Designing a minibinder against a Ferrimonas rhodanese-related sulfurtransferase

The target is a rhodanese-related sulfurtransferase from Ferrimonas, possibly a single domain of it, and the binder is a minibinder of 63 residues.

Target sequence: MKTRVFLMLASVVLPTMVNATEAPRTPSKAELLAQLEAKYATKPEKISLREAHGIWQQGDALFFDVNTPELWEDGRVPGAVFFNVADWQALLPEDKEQLMVFYCANRMCLASDYAAEAVWEMGYTNIKLMPDGIYNWRRDGYPYENDEKLASKQNQ

Starting design: QEEDEDIKFIEKQMKDVEKKLKKMEKMKKKGKYFGDLYDMGKKSLERQYQRLKILYIIMKKKN

Predicted complex (target, then binder):
Amino acid sequence: MKTRVFLMLASVVLPTMVNATEAPRTPSKAELLAQLEAKYATKPEKISLREAHGIWQQGDALFFDVNTPELWEDGRVPGAVFFNVADWQALLPEDKEQLMVFYCANRMCLASDYAAEAVWEMGYTNIKLMPDGIYNWRRDGYPYENDEKLASKQNQ
Amino acid sequence: QEEDEDIKFIEKQMKDVEKKLKKMEKMKKKGKYFGDLYDMGKKSLERQYQRLKILYIIMKKKN
């Protein structure tokens, strides 16, 4: 009846994991296809500004700004992380299911697409793209921060 | 029959990657690329294509 019960879990995996053989057996064609389909189900998803703003308000996502330093300094999503750095891999969370939103300037900018693609290839499974970018975020009146505001606070 | 659908799925992904690579090349020729991020994206797509190609070959073989 409910034979699949629980994979018992894990019982198959966990009890033998300590002593398991190191190499898994060669996958079948069906297993390879299932792995590919599962992988491609996690492709980065494009979202609207409204969706991105809702995500930002919840505070559970990492926003990655893939703009030039000049544009970053002028205005960014509050709390965003500057991603356009040589050691960008160090910025990634350990949790591969962490919600991440990548953006750059506007729909003509592909830098965030490139970043999201590379991060997805590394095994991250919860990636969104905000293709309208910071220009349209600001035009629609959503909150932003910049270095001028931060510098003014430090001089006080 | 099922294998035909599986092969079509792989072919679709390969075509999608080819389209992305063509777009990247056009942007590079127009001088609209982003240095290290361009290289990062291109390498990722090329690896994807190689994996898809290997799987395509595997799926076309008879057991």

Every structure and every effect on binding described here was computed, not measured at the bench.

The first design carried two mutations, Q13M in the binder's first helix and N63E at its C-terminal end. Predicted affinity did not change, and the starting design remained the incumbent. Q13 had packed against the target's Y40, and M13 did the same. At the other site, N63 had made only a slight contact with the target's K29, while E63 packed against it more firmly. An acid beside a lysine is reasonable chemistry, but no clear gain was predicted from it.

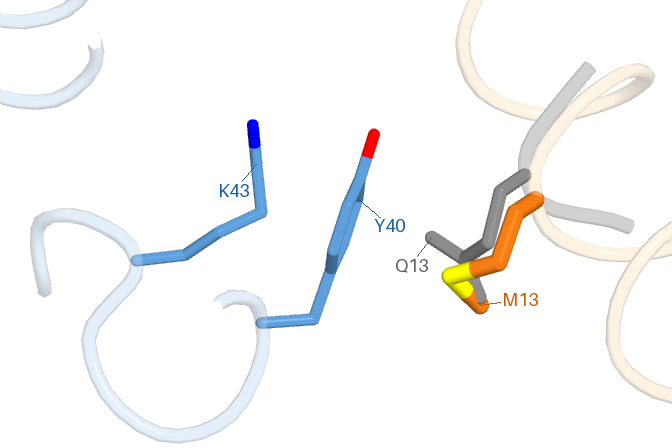
Close-up of Q13M, with the old side chain in gray, the new one in orange and the target's Y40 and K43 in blue. Each close-up shows one of several predicted models, with close polar atoms joined by dashes; the description keeps to bonds found in a majority of the models.

Next came F9I, in the first helix, together with Q48V, in the second. The pair was predicted to impair binding severely, so the incumbent stayed. F9 had packed on L36 and E37 of the target, while Q48 had hydrogen-bonded to the target's Y40 and E117 and packed on its W120. The model of the variant was too uncertain to show what replaced these contacts. A likely reason is that valine cannot form the side-chain hydrogen bonds glutamine made, but the smaller side chain at position 9 may matter just as much.

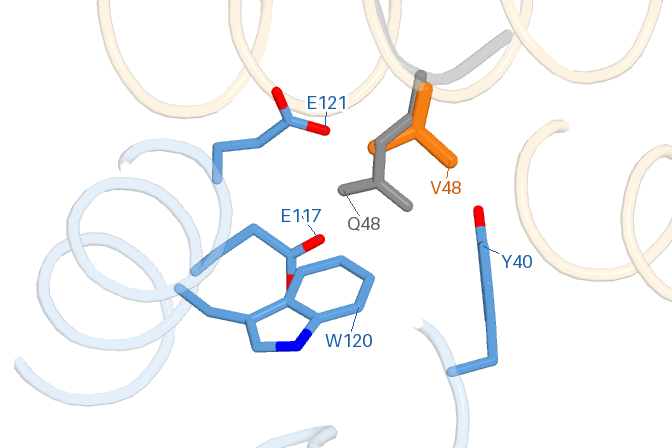
Close-up of Q48V, laid onto the earlier design's pose, with the target's Y40, E117, W120 and E121.

Another design again changed position 48, this time to lysine, and paired Q48K with Y38I, also in the second helix. Predicted affinity decreased, and the incumbent was kept. Y38 had packed on the target's Y114, and Q48 had made the contacts just described. The complex was once more modelled with too little certainty to read new contacts. Isoleucine gives up the aromatic ring that had faced Y114, which may have contributed, but the two mutations cannot be separated.

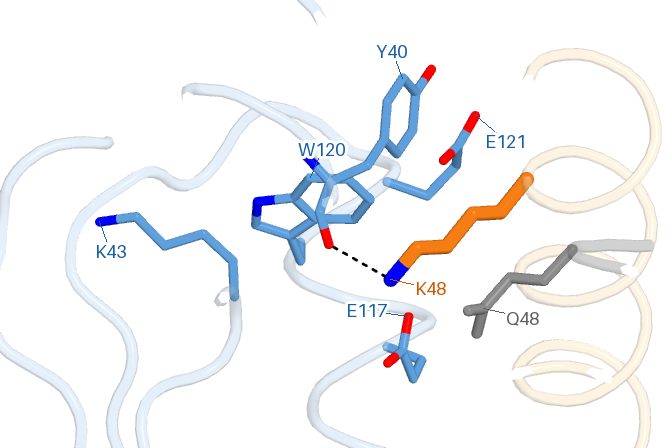
Close-up of Q48K, with the target's Y40, K43, E117, W120 and E121.

Four mutations were then made together: K22A and M27L in the first helix, D36N and I54E in the second. The combination was predicted to improve binding and became the new incumbent. Positions 22, 36 and 54 had no steady contact with the target before or after. M27 had only grazed the target's L110, and L27 lightly touched both L110 and Y114. Elsewhere, the binder's S44 now packed on A118 and its R47 formed a salt bridge with E121, while Y38 lost its packing on Y114. These shifts are small, and they don't show which mutation mattered.

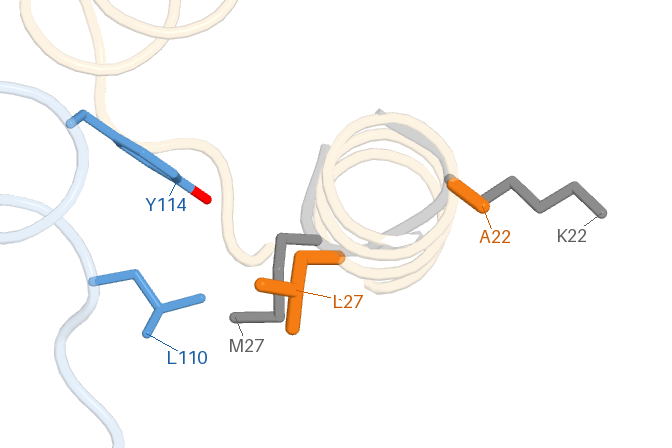
Close-up of M27L and K22A, with the target's L110 and Y114.

On this new background, K23R in the first helix was combined with F34I in the loop between the helices. The predicted effect was neutral, and the incumbent did not change. K23 had packed on the target's L110, and R23 kept that contact. Position 34 had no steady contact in this incumbent, with either phenylalanine or isoleucine. Arginine, like lysine, is long and positively charged, which probably explains why the swap at position 23 was tolerated.

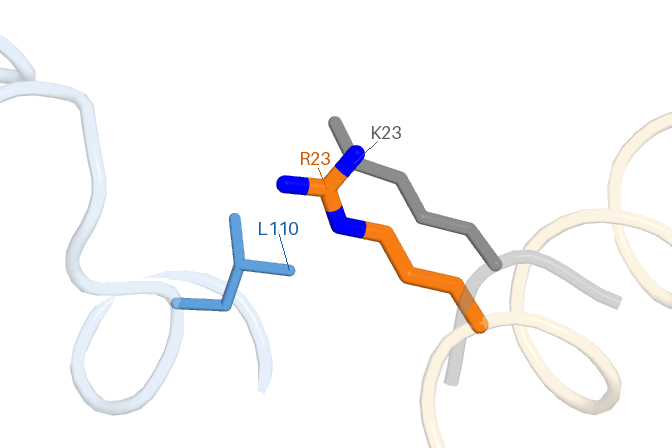
Close-up of K23R, with the target's L110.

Two mutations near the binder's N-terminus followed, E3K and D6I. Together they were computed to be favorable, and they were carried forward. E3 had formed a salt bridge with the target's K29, which K3 gave up. D6 had packed only on the target's L33, whereas I6 reached L32, L33 and L36. The probable reason is that a greasy side chain suits this leucine-rich surface better than a charged one, enough to outweigh the lost salt bridge. F9 also gained packing on L33, F34 on A111 and M59 on L32, although L52 and I58 each lost a leucine contact.

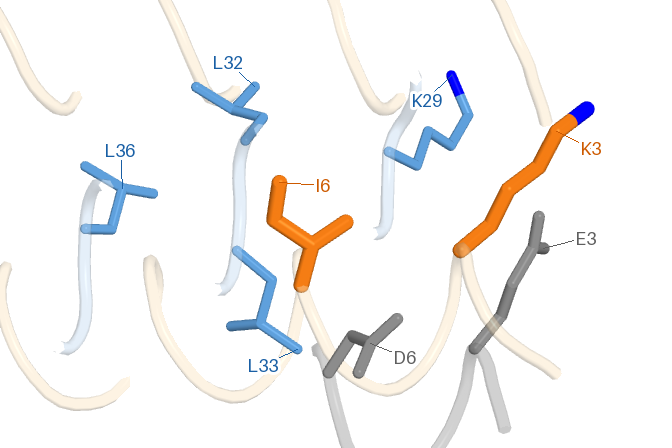
Close-up of D6I and E3K, with the target's K29, L32, L33 and L36.

The next design joined E2D, at the N-terminus, with Y33G, in the loop. It was predicted to impair binding, so the incumbent held its place. Neither position had a steady contact with the target, before or after the change. The visible losses were elsewhere in the binder: I6 no longer packed on the target's L36, and F34 let go of A111. Glycine makes a loop more flexible, and that may have loosened neighboring F34, though the contacts cannot prove it.

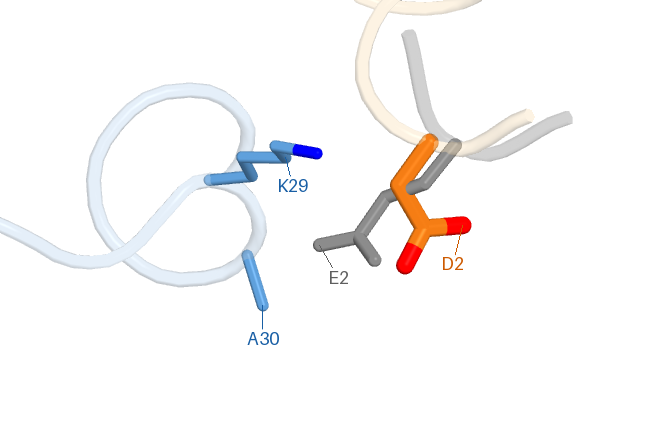
Close-up of E2D, with the target's K29 and A30.

K23H, in the first helix, was then tried with L37I, at the start of the second. Predicted affinity decreased, and the incumbent was retained. H23 still packed on the target's L110 and added a hydrogen bond to Y114. I37 kept the packing on N84 that L37 had made, and added V66 and A111. Both new side chains therefore touched more of the target than the old ones. The only loss was M59's packing on L32, so the contacts do not account for the result.

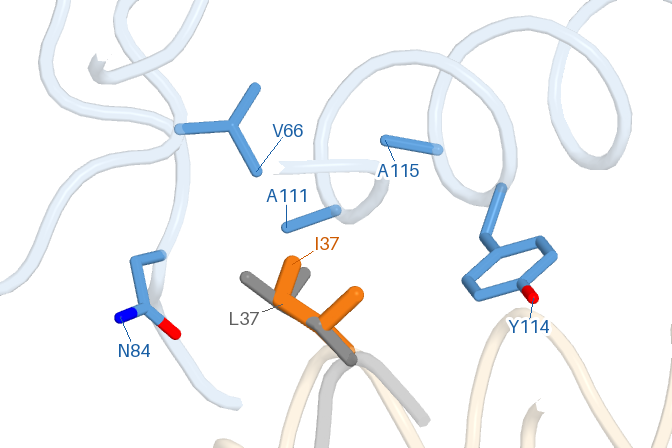
Close-up of L37I, with the target's V66, N84, A111, Y114 and A115.

F34Y, in the loop, came with K60E, near the end of the second helix. This pair was predicted to improve binding and became the incumbent. The contacts do not make the reason obvious. F34 had packed on the target's C109, A111 and Y114, whereas Y34 had no steady contact in the new model. Position 60 touched nothing in either form. Nearby, Y33 gained packing on A111, and K20 gained both packing on Y114 and a hydrogen bond from its own backbone to that residue.

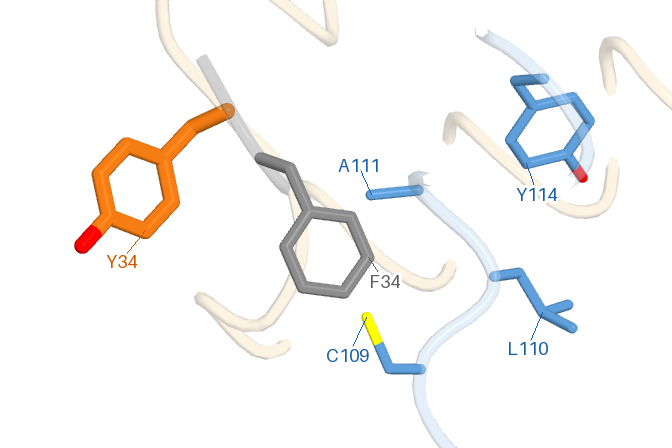
Close-up of F34Y, with the target's C109, L110, A111 and Y114.

Four mutations made up the following design: M24V in the first helix, Y33W in the loop, and N36I and L55Y in the second helix. Predicted affinity decreased, leaving the incumbent in place. V24 still packed on the target's Y114 and added a backbone hydrogen bond to it. W33 swapped the target's A111 and Y114 for P69, I36 packed on V85 as well as A86, and Y55 reached L32 as well as L36. Against these gains, K20 lost its packing on Y114, L27 its packing on L110, and S44 its hydrogen bond to E121. Tryptophan's bulk may have disturbed the loop, but with four changes that is only a possibility.

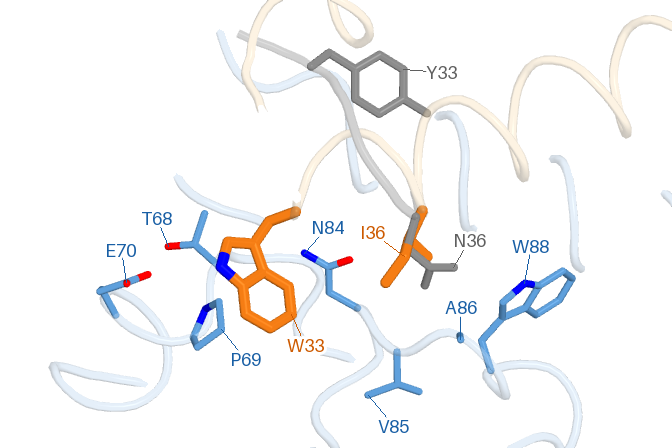
Close-up of N36I and Y33W, with the target's T68, P69, E70, N84, V85, A86 and W88.

Y33G returned, now paired with R51N in the second helix. The combination was computed to be strongly unfavorable, and the incumbent remained. R51 had formed a salt bridge with the target's E121, and N51 hardly reached that residue. G33 lost the tyrosine's packing on A111 and Y114, and K20 let go of Y114 and packed less on E117. Y34 did gain hydrogen bonds to the target's backbone at M108 and L110. Asparagine carries no charge to pair with E121, which probably explains part of the drop.

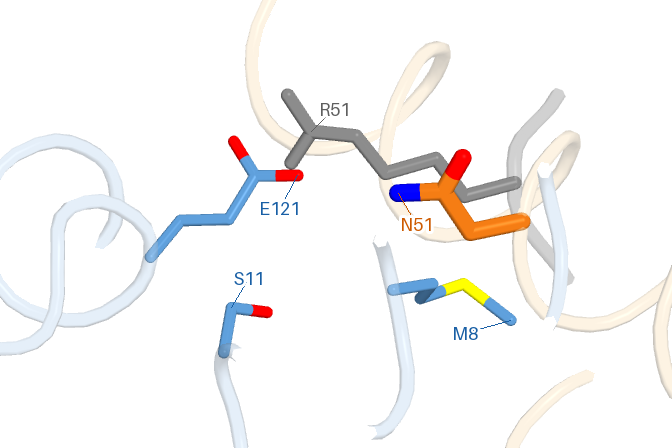
Close-up of R51N, with the target's M8, S11 and E121.

Then K23V, in the first helix, was combined with S44Y, in the second. Binding was predicted to suffer badly, so the incumbent was unchanged. V23 only grazed the target's L110, where K23 had packed. Y44 was busier than the serine it replaced, packing on W88, A118, E121 and M122 and hydrogen-bonding to Q89. At the far end of the interface, however, I6 lost L36, and F9 lost L33 and E37. Perhaps the large tyrosine fitted locally only by straining the rest of the interface, though K23V may share the blame.

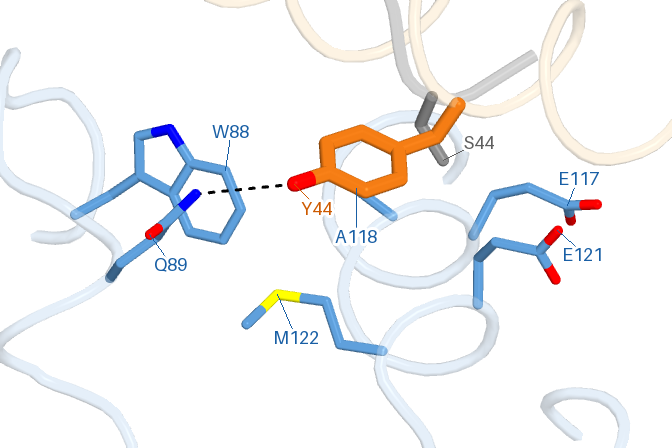
Close-up of S44Y, with the target's W88, Q89, E117, A118, E121 and M122.

I6G, in the first helix, was grouped with G41Q, S44A and Q48R, all in the second. Predicted affinity fell sharply, and the incumbent stayed. The second helix gained contacts: R48 formed salt bridges with the target's E117 and E121, and Q41 hydrogen-bonded to E117. A44, however, lost both the serine's packing on A118 and its hydrogen bond to E121. G6 kept only a trace of contact with L33, where I6 had packed on three leucines. That missing hydrophobic side chain is a plausible main cause, though the other changes could have contributed.

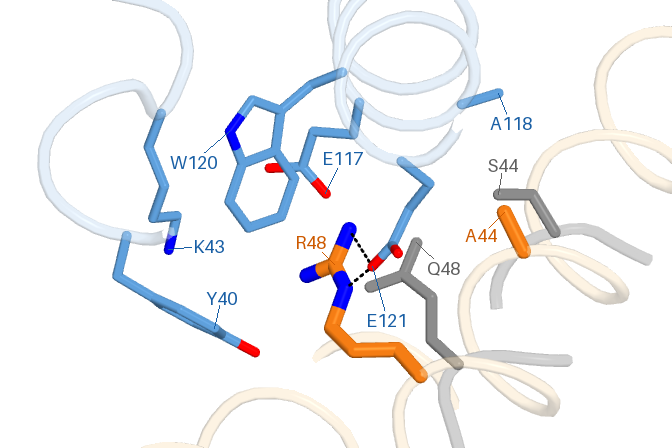
Close-up of Q48R and S44A, with the target's Y40, K43, E117, A118, W120 and E121.

The next two mutations both lay in the first helix, E5L and K20H. They were predicted to impair binding severely, and the incumbent was kept. L5 packed on the target's L33, which E5 had hardly touched. K20 had formed a salt bridge with E117, packed on Y114 and made a backbone hydrogen bond to it, all despite sitting close to the like-charged K43. H20 had no steady contact at all. Histidine is shorter than lysine and mostly uncharged at neutral pH, so the loss of the E117 salt bridge is a likely reason.

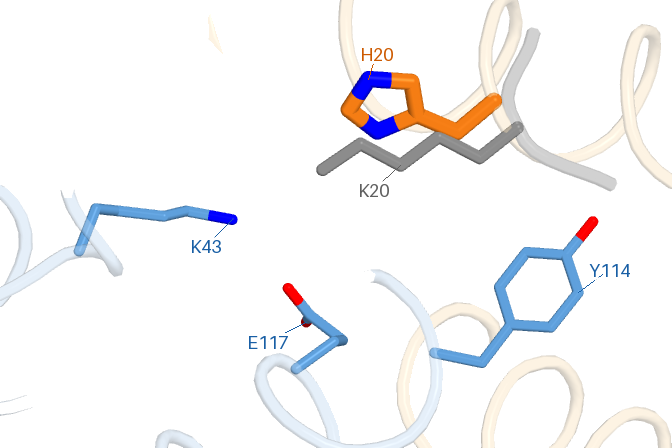
Close-up of K20H, with the target's K43, Y114 and E117.

Q13L, in the first helix, was tested with Q48N, in the second. Predicted affinity was essentially unchanged, so there was no new incumbent. L13 kept the packing on the target's Y40 and added L36. N48 packed on Y40 instead of E121. The whole binder shifted somewhat: E5 now formed a salt bridge with K29, while I6 lost L36 and F9 lost Y40. Gains and losses may simply have balanced.

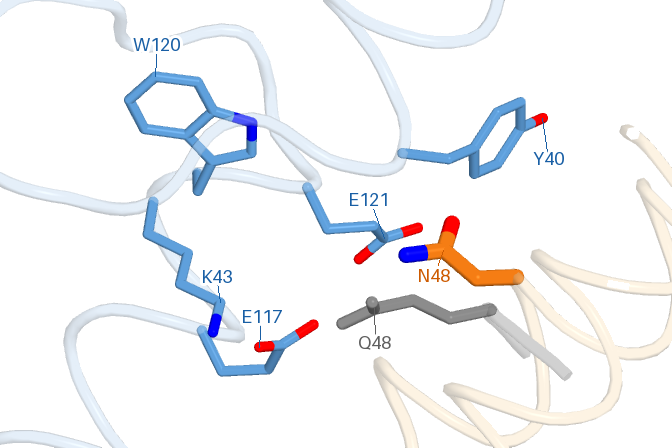
Close-up of Q48N, with the target's Y40, K43, E117, W120 and E121.

M24V and L37I, each already seen in other company, were next brought together. The pair was predicted to improve binding and was carried forward as the incumbent. V24 packed on the target's Y114, as M24 had, and added a backbone hydrogen bond to it. I37 kept N84 and exchanged V66 for A111 and A115. Y34 gained a hydrogen bond to N67, while Y33 moved from A111 and Y114 to T68. The compact, branched side chains may suit this alanine-lined surface, but neither mutation was isolated.

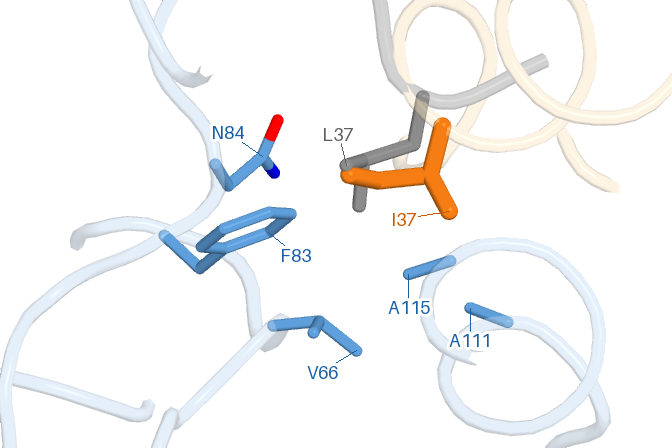
Close-up of L37I, with the target's V66, F83, N84, A111 and A115.

E11K and K23H, both in the first helix, followed. This design was predicted to bind less well, and the incumbent stood. Position 11 made no steady contact in either form. H23 only brushed the target's L110 and Y114, a weaker hold than K23's packing on L110. D4 also lost its salt bridge with K29, and S44 its hydrogen bond to E121. These losses fit the decrease, but do not assign it to one mutation.

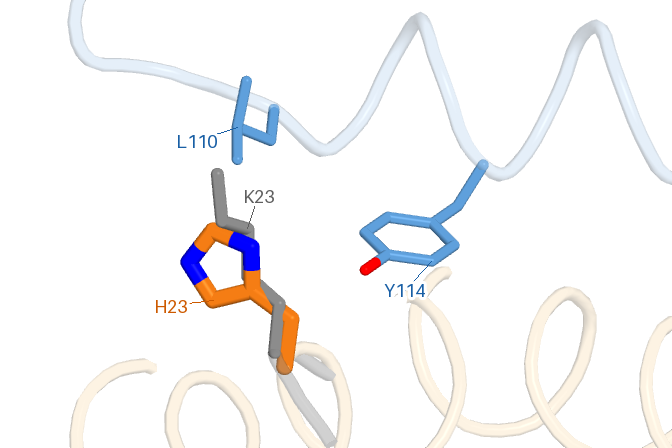
Close-up of K23H, with the target's L110 and Y114.

The last design kept K23H but paired it with Y33G. Its predicted affinity matched the incumbent's, so nothing was carried forward. H23 again touched L110 and Y114 only lightly. Y33 had packed on the target's T68; G33 lost that and made a backbone hydrogen bond to N84. K20 and Y38 gained some packing, while V24 lost its backbone hydrogen bond. Since K23H was also in the preceding design, E11K may have caused more of that decrease, unless Y33G offset a cost here.

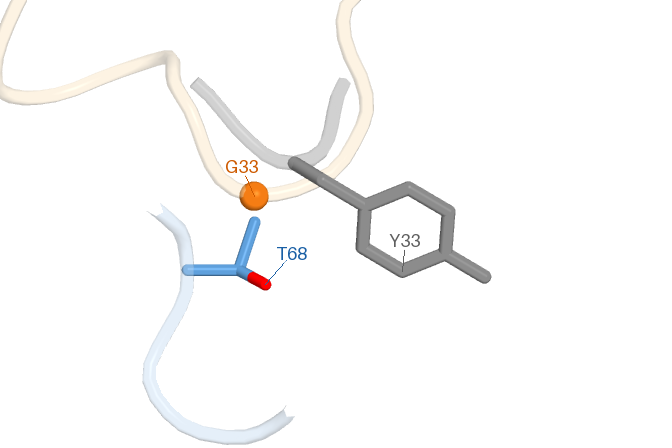
Close-up of Y33G, with the target's T68.

The best design overall was therefore the one that introduced M24V and L37I, which also carries K22A, M27L, D36N, I54E, E3K, D6I, F34Y and K60E. Its predicted affinity is much higher than that of the starting design, and its interface is modelled with confidence.

Final design: QEKDEIIKFIEKQMKDVEKKLAKVEKLKKKGKYYGNIYDMGKKSLERQYQRLKELYIIMEKKN

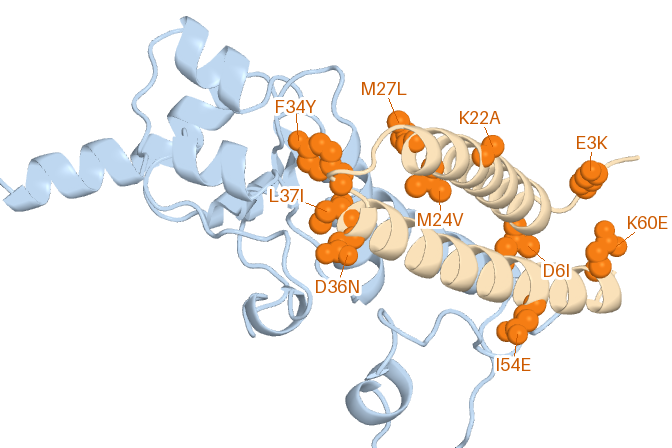
The whole final complex, with the target in pale blue, the binder in pale orange and the side chains that differ from the start as orange spheres.

What the predictions favor is a binder that matches greasy surface with greasy side chains and places charge where the target offers its opposite. Near the binder's N-terminus, the target's L32, L33 and L36 call for hydrophobic side chains: isoleucine at position 6 and phenylalanine at position 9, with L55 helping from the second helix. Aspartate at position 6 was part of a weaker design, and glycine there appeared in a much weaker one. Along the target's acidic stretch, K20 pairs with E117, and R47 and R51 pair with E121. Removing the charge at position 20 or 51 coincided with large predicted losses, though never as a lone change.

Around the target's A111, A115 and Y114, the second helix and loop do well with I37, Y38 and Y34, and the first helix with V24. Methionine at 24 and leucine at 37 also worked, so shape there seems to be fine-tuning. Position 44 appears to want a small polar residue: both tyrosine and alanine came with steep losses, in mixed company. At position 48, glutamine is the safest choice. Asparagine was tolerated, while valine, lysine and arginine all appeared in weaker designs. Lysine or arginine suits position 23, valine looks risky, and histidine gave mixed results. Y33 is worth keeping, since glycine was neutral at best and tryptophan came with a loss.

The broadest caution is that extra contacts did not guarantee a better prediction. Several designs gained packing or salt bridges in one place and still fell, often as contacts elsewhere gave way. A new side chain has to fit without disturbing the leucine contacts at one end or the charge pairs at the other.